The target, a WXG100 family type VII secretion target, has the sequence: MGNPDIQDLNSRAASLRSLADHIESLVDPPHTQSTQTMKTWAGPNADDVRGKLKSWRTKCSTVAKTLRVEAHKASQEAKDLQHPKK

The starting nanobody is: QVQLVESGGGLVQAGGSLRLSCAASGYTSSIFAMGWFRQAPGKEREGVAAMYEVIDSILYADSVKGRFTISRDKGKNTVYLQMDSLKPEDTATYYCAATTTSYDPFYFDQWGQGTQVTVSS

Folding the sequences together gives this model.
């Protein structure tokens, strides 16, 4: 309240966390543990798609983690502005 | 829930062309891939073509590679199957399908009603 930089930092942190939550929802495993695969899609091209999707999910998880780190930094900076050092 | 509606099937002579369309509606933001399957009488349903946009990958069955092309409209959830150099063995019911999970790229959980393609010799 009063210091707009504190409000901006807290709003930024909330937005970053919300984006991280959304990205994680795209890569969270489903409730079911189905291992069934349609066998008509086999061979090297199908394996390539599986590998690329696994890599894509890993990249999403890494981005979400990075967004949470940046959100923490923004929250900490807001805290520091509220309690300035001597 | 995703709804898939196919169109464009019909009767065509061998060597001819058809273009199938599939429009998706409902919770389309949950779609990770769309594709086409076909089933001829007395045969198992088989994959024809699939598009995985998040990884820029397209799959074709070997029997249609070079003759069929899957594509989509930018910004829309409509996919197309351009079928050229059609053969009598391409005769089947063609189904549009979608997957809403990234963990099993070949588990298609959303299905259209199917459209008939008949190729006469």
């Amino acid at each position: 309240m009063g210091n707009p930089d504190i409000q901006d930092l807290n709003s930024r942190a909330a937005s970053l966390r919300s984006l991280a939550d959304h990205i994680e929802s795209l890569v969270d495993p489903p409730h079911t543990q189905s291992t069934q695969t349609m066998k008509t899609w086999a061979g090297p091209n199908a394996d390539d798609v599986r590998g690329k999707l696994k890599s894509w999910r890993t990249k999403c998880s890494t981005v979400a983690k990075t967004l949470r780190v940046e959100a923490h930094k923004a929250s900490q900076e807001a805290k520091d502005l509220q309690h300035p050092k001597k | 829930q995703v709804q898939l509606v196919e169109s464009g099937g019909g009767l065509v002579q061998a060597g001819g062309s058809l273009r199938l369309s599939c429009a998706a509606s409902g919770y389309t933001s949950s779609i990770f891939a769309m594709g086409w399957f076909r089933q001829a009488p007395g045969k198992e349903r088989e994959g024809v073509a699939a598009m995985y946009e998040v990884i820029d990958s397209i799959l074709y069955a070997d029997s249609v590679k070079g003759r069929f092309t899957i594509s989509r409209d930018k910004g829309k959830n409509t996919v197309y199957l351009q079928m050229d150099s059609l053969k009598p063995e391409d005769t089947a019911t063609y189904y549009c399908a979608a997957t809403t999970t990234s963990y099993d790229p070949f588990y298609f959980d959303q299905w259209g009603q199917g459209t008939q393609v008949t190729v006469s010799s």

The site combines a helical face running from N45 to R57, a helical patch at S25 to V27, and loops at D28 to P30 and Q36 to A42. The nanobody's CDR2 lies against target W41, V49, L53 and W56, while CDR3 reaches from L26 and P30 across to W41. Both chains are numbered sequentially, without an antibody numbering scheme. All structures and binding outcomes here are computed predictions, with no affinity measurements behind them.

The first candidate, S102G in CDR3, is a poorer predicted binder than the starting design, which remains the incumbent. Serine hydrogen-bonds to the backbone of target L26 and rests against W56 and R57. Glycine yields no reliable pose, perhaps because it removes that side chain and loosens the loop.

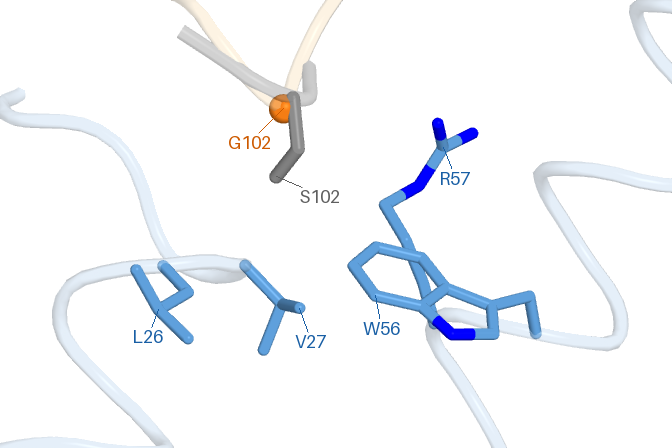
S102G beside target L26, W56 and R57, with the old side chain gray, the new one orange and the target blue. Throughout, dashed lines are the polar contacts of just the one model drawn; the discussion ignores those that don't recur across predictions.

F32L in CDR1 is predicted to be neutral and is not kept. Phenylalanine touches target L26, whereas leucine touches W56, apparently an even exchange of hydrophobic contacts.

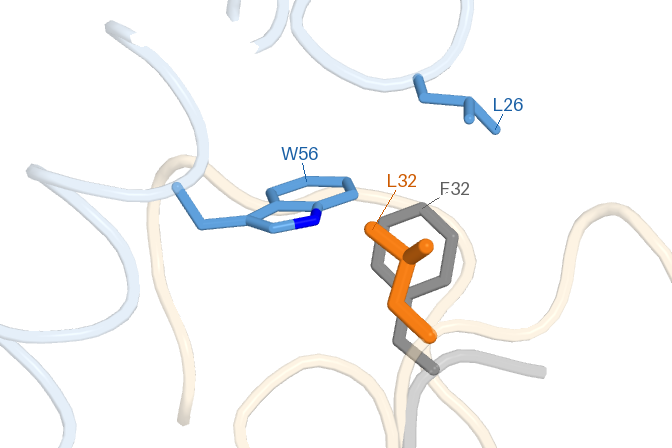
F32L with target L26 and W56.

Pairing F32L with F106N in CDR3 is computed to be favorable, and both enter the incumbent. L32 now reaches target L26 and W56. F106 lay against target T37, W41, A46 and R50; asparagine instead hydrogen-bonds to the backbone of K39 and W41. Framework R45 and E46 also engage target K39, although binder S102 loses contact with R57. Since F32L alone changes little, the gain probably comes from an amide suited to the loop's backbone, possibly helped by the pairing.

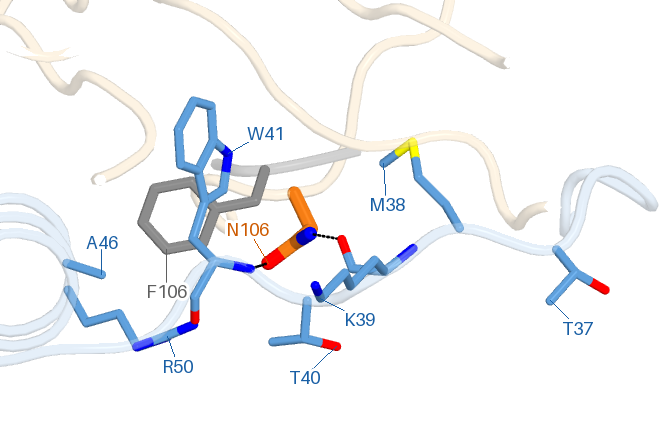
F106N with target M38, K39, T40 and W41.

L59K in CDR2 is expected to give a much weaker binder. Leucine nestles among target W41, N45, A46 and V49, and with lysine the complex cannot be placed confidently. Burying a charge in this largely nonpolar patch is a likely cost.

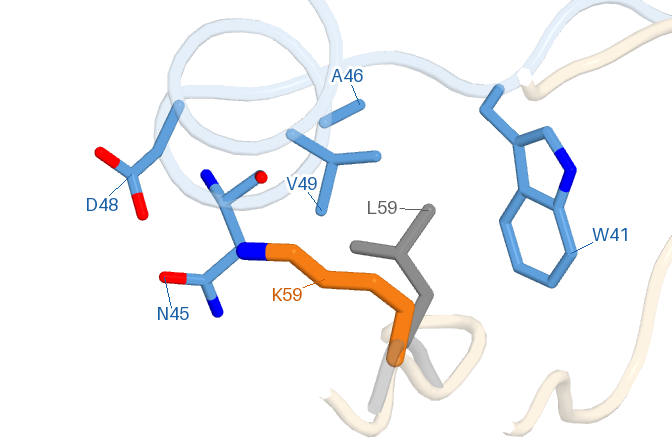
L59K laid onto the incumbent's pose, with target W41, N45, A46 and V49.

T101Y with D109S, both in CDR3, is predicted to be deleterious. Position 101 trades target V27 for P30, while 109 has no lasting contact either way. Hydrogen bonds from binder Y52 to target W41 and from N106 to target K39 disappear, which may explain the decline without identifying the replacement responsible.

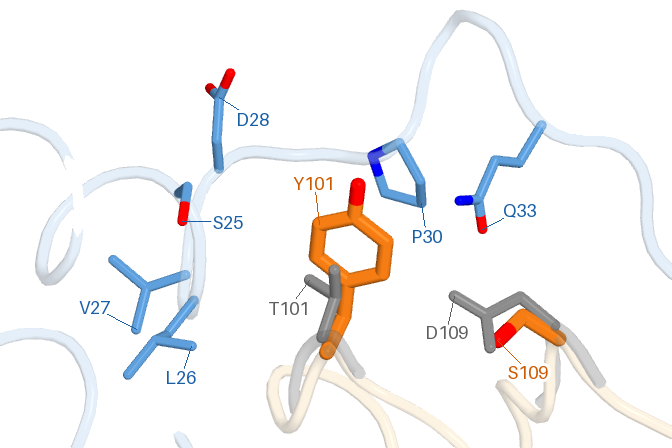
T101Y and D109S, with target V27 and P30.

L59F makes a much poorer predicted binder. Phenylalanine keeps the hydrophobic character that leucine offers target W41 and V49, yet no dependable pose emerges. Shape therefore seems to matter here as well as polarity.

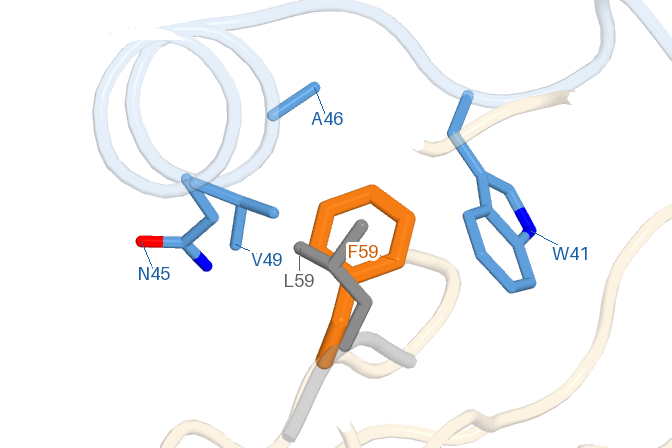
L59F with target W41, N45, A46 and V49.

The CDR3 combination P105I, N106R and Y107R is computed to be unfavorable. Isoleucine keeps hydrophobic contacts but loses proline's backbone hydrogen bond to target W41. R106 gives up asparagine's backbone bonds and brings a positive charge near target R50, while R107 still touches P30. Lost bonds and repulsion could both contribute.

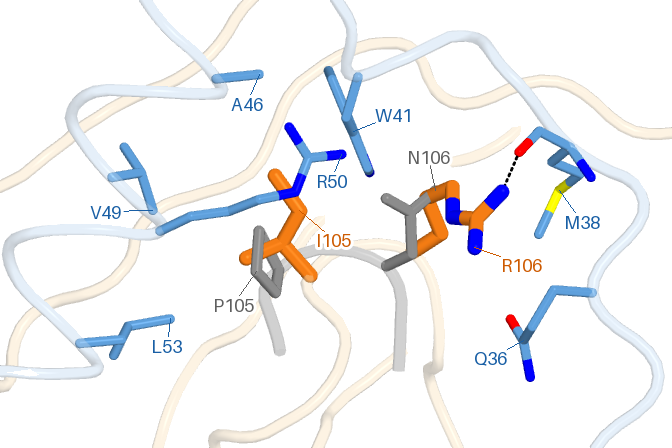
P105I and N106R with target M38, W41, V49 and R50.

With I55L and L59R in CDR2 and D104R in CDR3, the candidate is expected to be a far weaker binder. I55 ordinarily covers target V49, K52 and L53, and D104 only grazes L53. No credible pose remains. Arginine at 59 recalls the lysine result, though it is not isolated here.

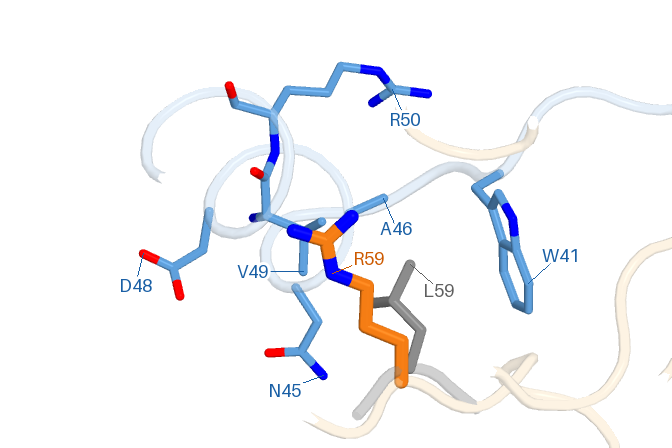
L59R laid onto the incumbent's pose, with target W41, V49 and R50.

L59F together with T100D in CDR3 is predicted to be strongly deleterious. T100 only brushes target L26, and the variant has no settled pose. L59F has this effect alone, so little can be learned about the aspartate.

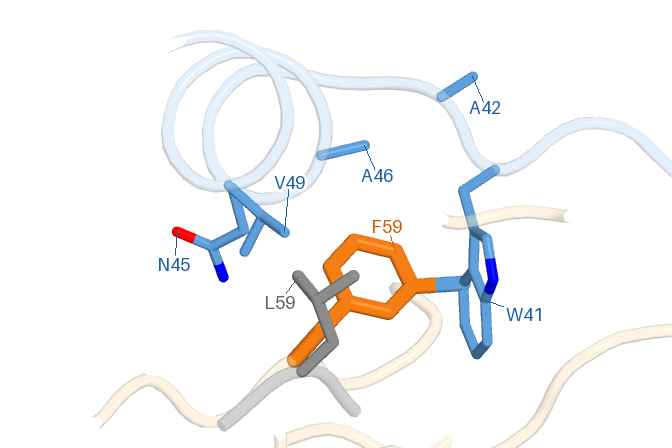
L59F with target W41, A42, A46 and V49.

E53D in CDR2, with T101K and S102L in CDR3, gives a better predicted binder, and all three are carried forward. Position 53 makes no steady contact before or after. K101 exchanges threonine's contact with target V27 for a hydrogen bond to the S25 backbone. L102 preserves the backbone bond to target L26 and adds L53 to its W56 contact. Better coverage of this hydrophobic face is a plausible benefit, but the credit cannot be divided.

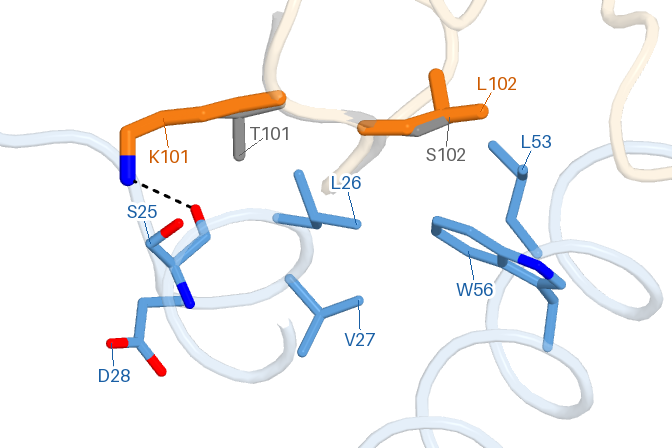
S102L and T101K with target S25, L26, L53 and W56.

I55H plus L59F is computed to be highly unfavorable. The original side chains span the target from W41 to W56, and the variant's position is unresolved. Histidine is more polar than isoleucine, but the presence of L59F obscures any cost of its own.

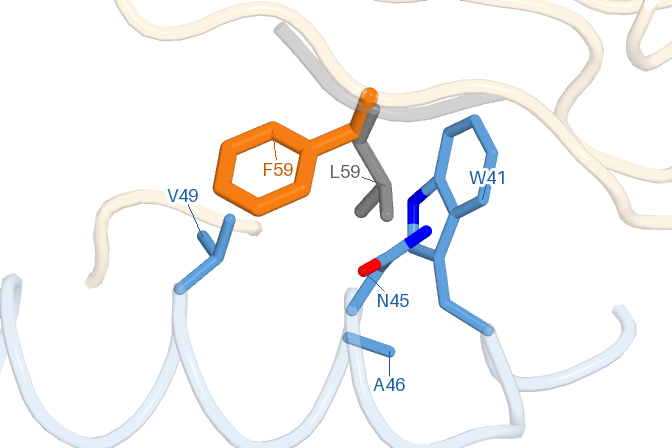
L59F laid onto the incumbent's pose, with target W41, N45 and V49.

Changing A50L, Y52P and L59V in CDR2 produces a far poorer predicted binder. The original residues cover target W41 and V49, and no convincing pose survives their replacement. Crowding at 50, a backbone kink at 52 and shorter reach at 59 are all possible causes.

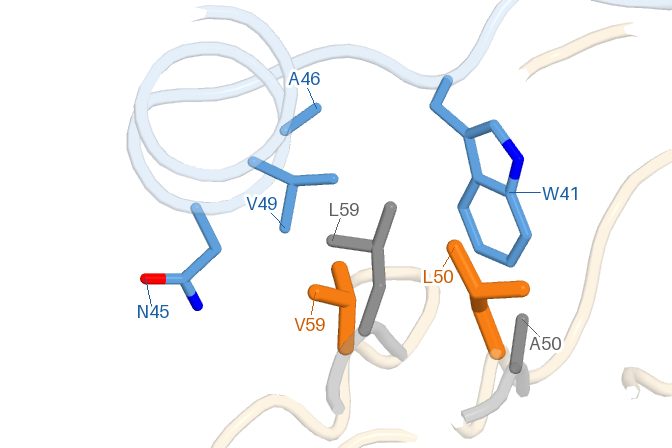
L59V and A50L laid onto the incumbent's pose, with target W41 and V49.

The N106L candidate is expected to be a weaker binder. Leucine is close to asparagine in size and still touches target W41, but its side chain cannot hydrogen-bond to the backbone of K39 or W41. This supports the inference that position 106 benefits from an amide.

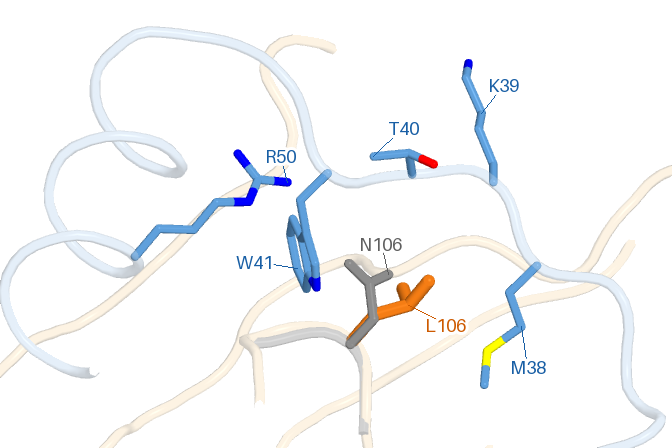
N106L with target K39, T40 and W41.

V54W in CDR2 with P105L in CDR3 is predicted to be deleterious. Tryptophan touches target W56, just as valine does. L105 adds contacts around target W41 and A46 but loses the backbone bond to W41, and binder Q39 and R45 lose their bonds to target Q36 and T37. Extra bulk may be unsettling the fit along that loop.

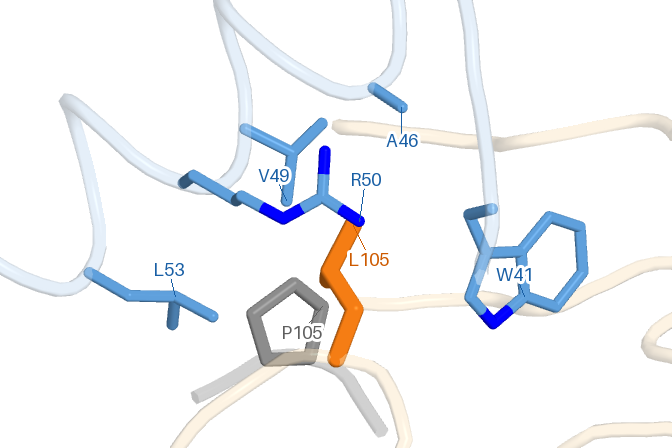
P105L with target W41, A46, V49, R50 and L53.

For I55Y, Y103E and Y107F, the computed outcome is strongly unfavorable. Y55 gains a hydrogen bond to target K59 but leaves V49, L53 and W56. In CDR3, E103 keeps target P30 and the backbone bond to R57 while losing D28 and P29, and F107 still meets P30. Reduced packing at both 55 and 103 could account for the drop.

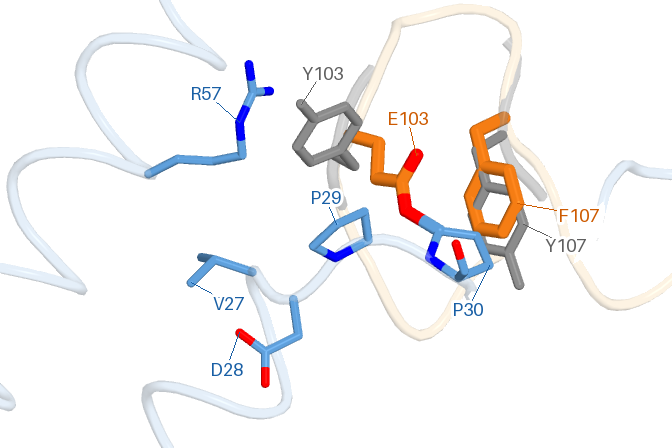
Y103E and Y107F with target D28, P29, P30 and R57.

Y52R is expected to make a much weaker binder. Tyrosine lies against target V49, and arginine leaves the pose indeterminate. A flexible, charged side chain is presumably a poor substitute for a ring on this nonpolar surface.

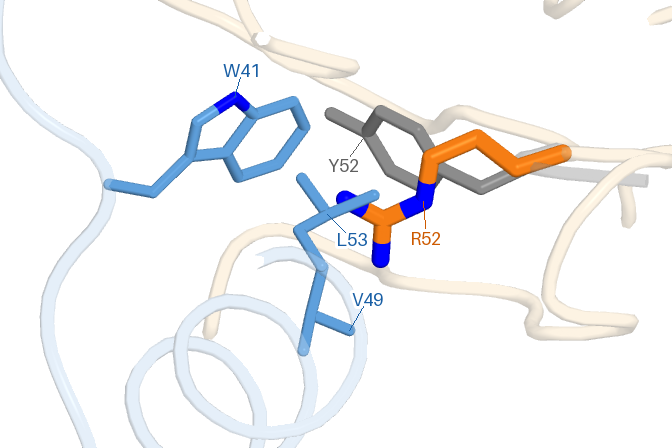
Y52R laid onto the incumbent's pose, with target W41, V49 and L53.

S57K in CDR2, with D104Q and Y107F, yields a poorer predicted binder. Where serine only skims the target, lysine forms a salt bridge with D48 but also approaches the positive K52. Contacts at binder 104 and 107 are unchanged, while A50 and P105 lose their links to target W41. The salt bridge apparently does not offset the combined costs.

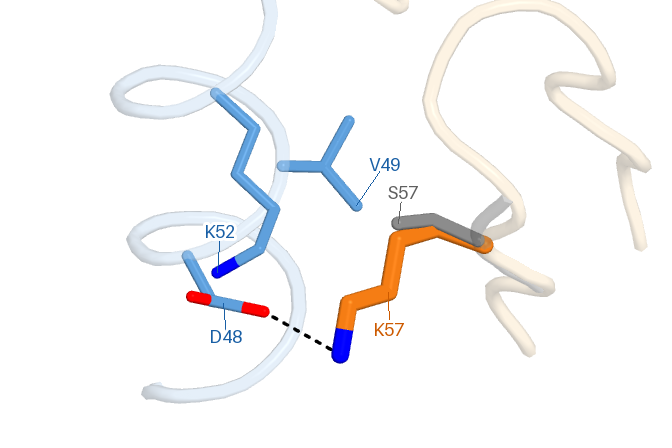
S57K with target D48, V49 and K52.

L102I is predicted to be beneficial and joins the incumbent. Isoleucine retains the backbone bond to target L26 and the packing against L53 and W56, and also reaches R57. Binder K101 gains a salt bridge to target D28 and Y52 meets target L53, although P105 loses its bond to W41. With side-chain size unchanged, the earlier branching probably seats the loop better.

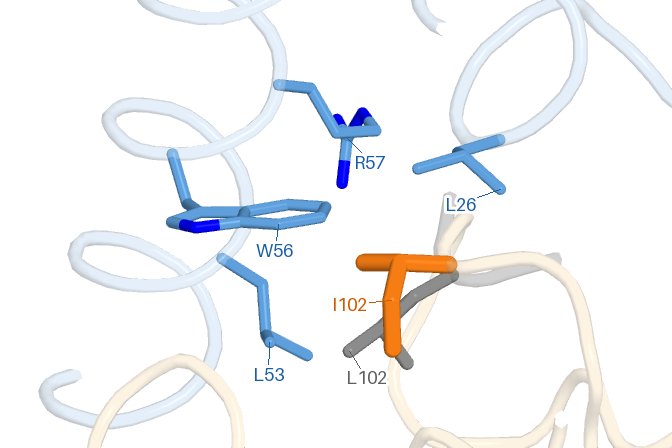
L102I with target L26, L53, W56 and R57.

I102F gives a much poorer predicted binder. The ring keeps target L26, L53 and W56 but loses R57, and the K101 salt bridge and Y52 contact with target L53 vanish. P105 regains its bond to target W41, so that bond alone does not decide the outcome. Phenylalanine may be too large for this seat.

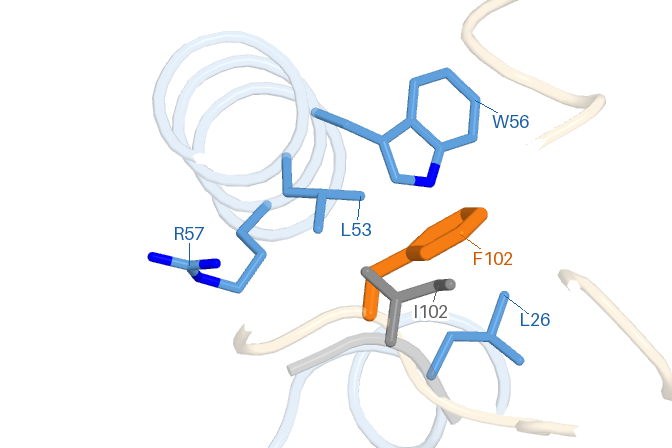
I102F with target L26, L53, W56 and R57.

The best design carries F32L, E53D, T101K, S102I and F106N. It is a far better predicted binder than the start, with a moderately confident modelled interface.

Its sequence is: QVQLVESGGGLVQAGGSLRLSCAASGYTSSILAMGWFRQAPGKEREGVAAMYDVIDSILYADSVKGRFTISRDKGKNTVYLQMDSLKPEDTATYYCAATTKIYDPNYFDQWGQGTQVTVSS

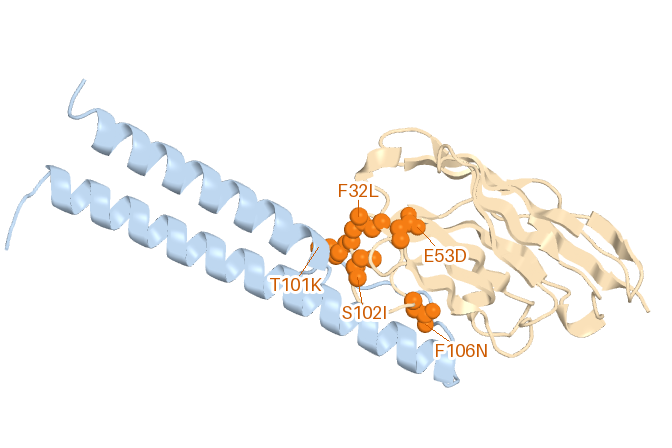
The final complex, with the target pale blue, the binder pale orange and side chains that differ from the start as orange spheres.

The predictions favor closely fitted hydrophobic side chains on this target's helical face. Binder position 59 wants leucine against target W41 and V49, where lysine and phenylalanine each disrupt the modelled complex. Tyrosine is preferred to arginine at 52. At 102, isoleucine suits target L53, W56 and R57 better than leucine, while glycine and phenylalanine are best avoided. Along the target's loops the predictions favor polar partners: asparagine at 106 for the backbone around K39 and W41 and, less certainly, lysine at 101 for S25 and D28. Binder I55, Y103 and P105 are worth keeping, though they are only ever replaced in combination. Added bulk and positive charges near target R50 or K52 call for caution, since the new contacts they bring can accompany a weaker predicted binder.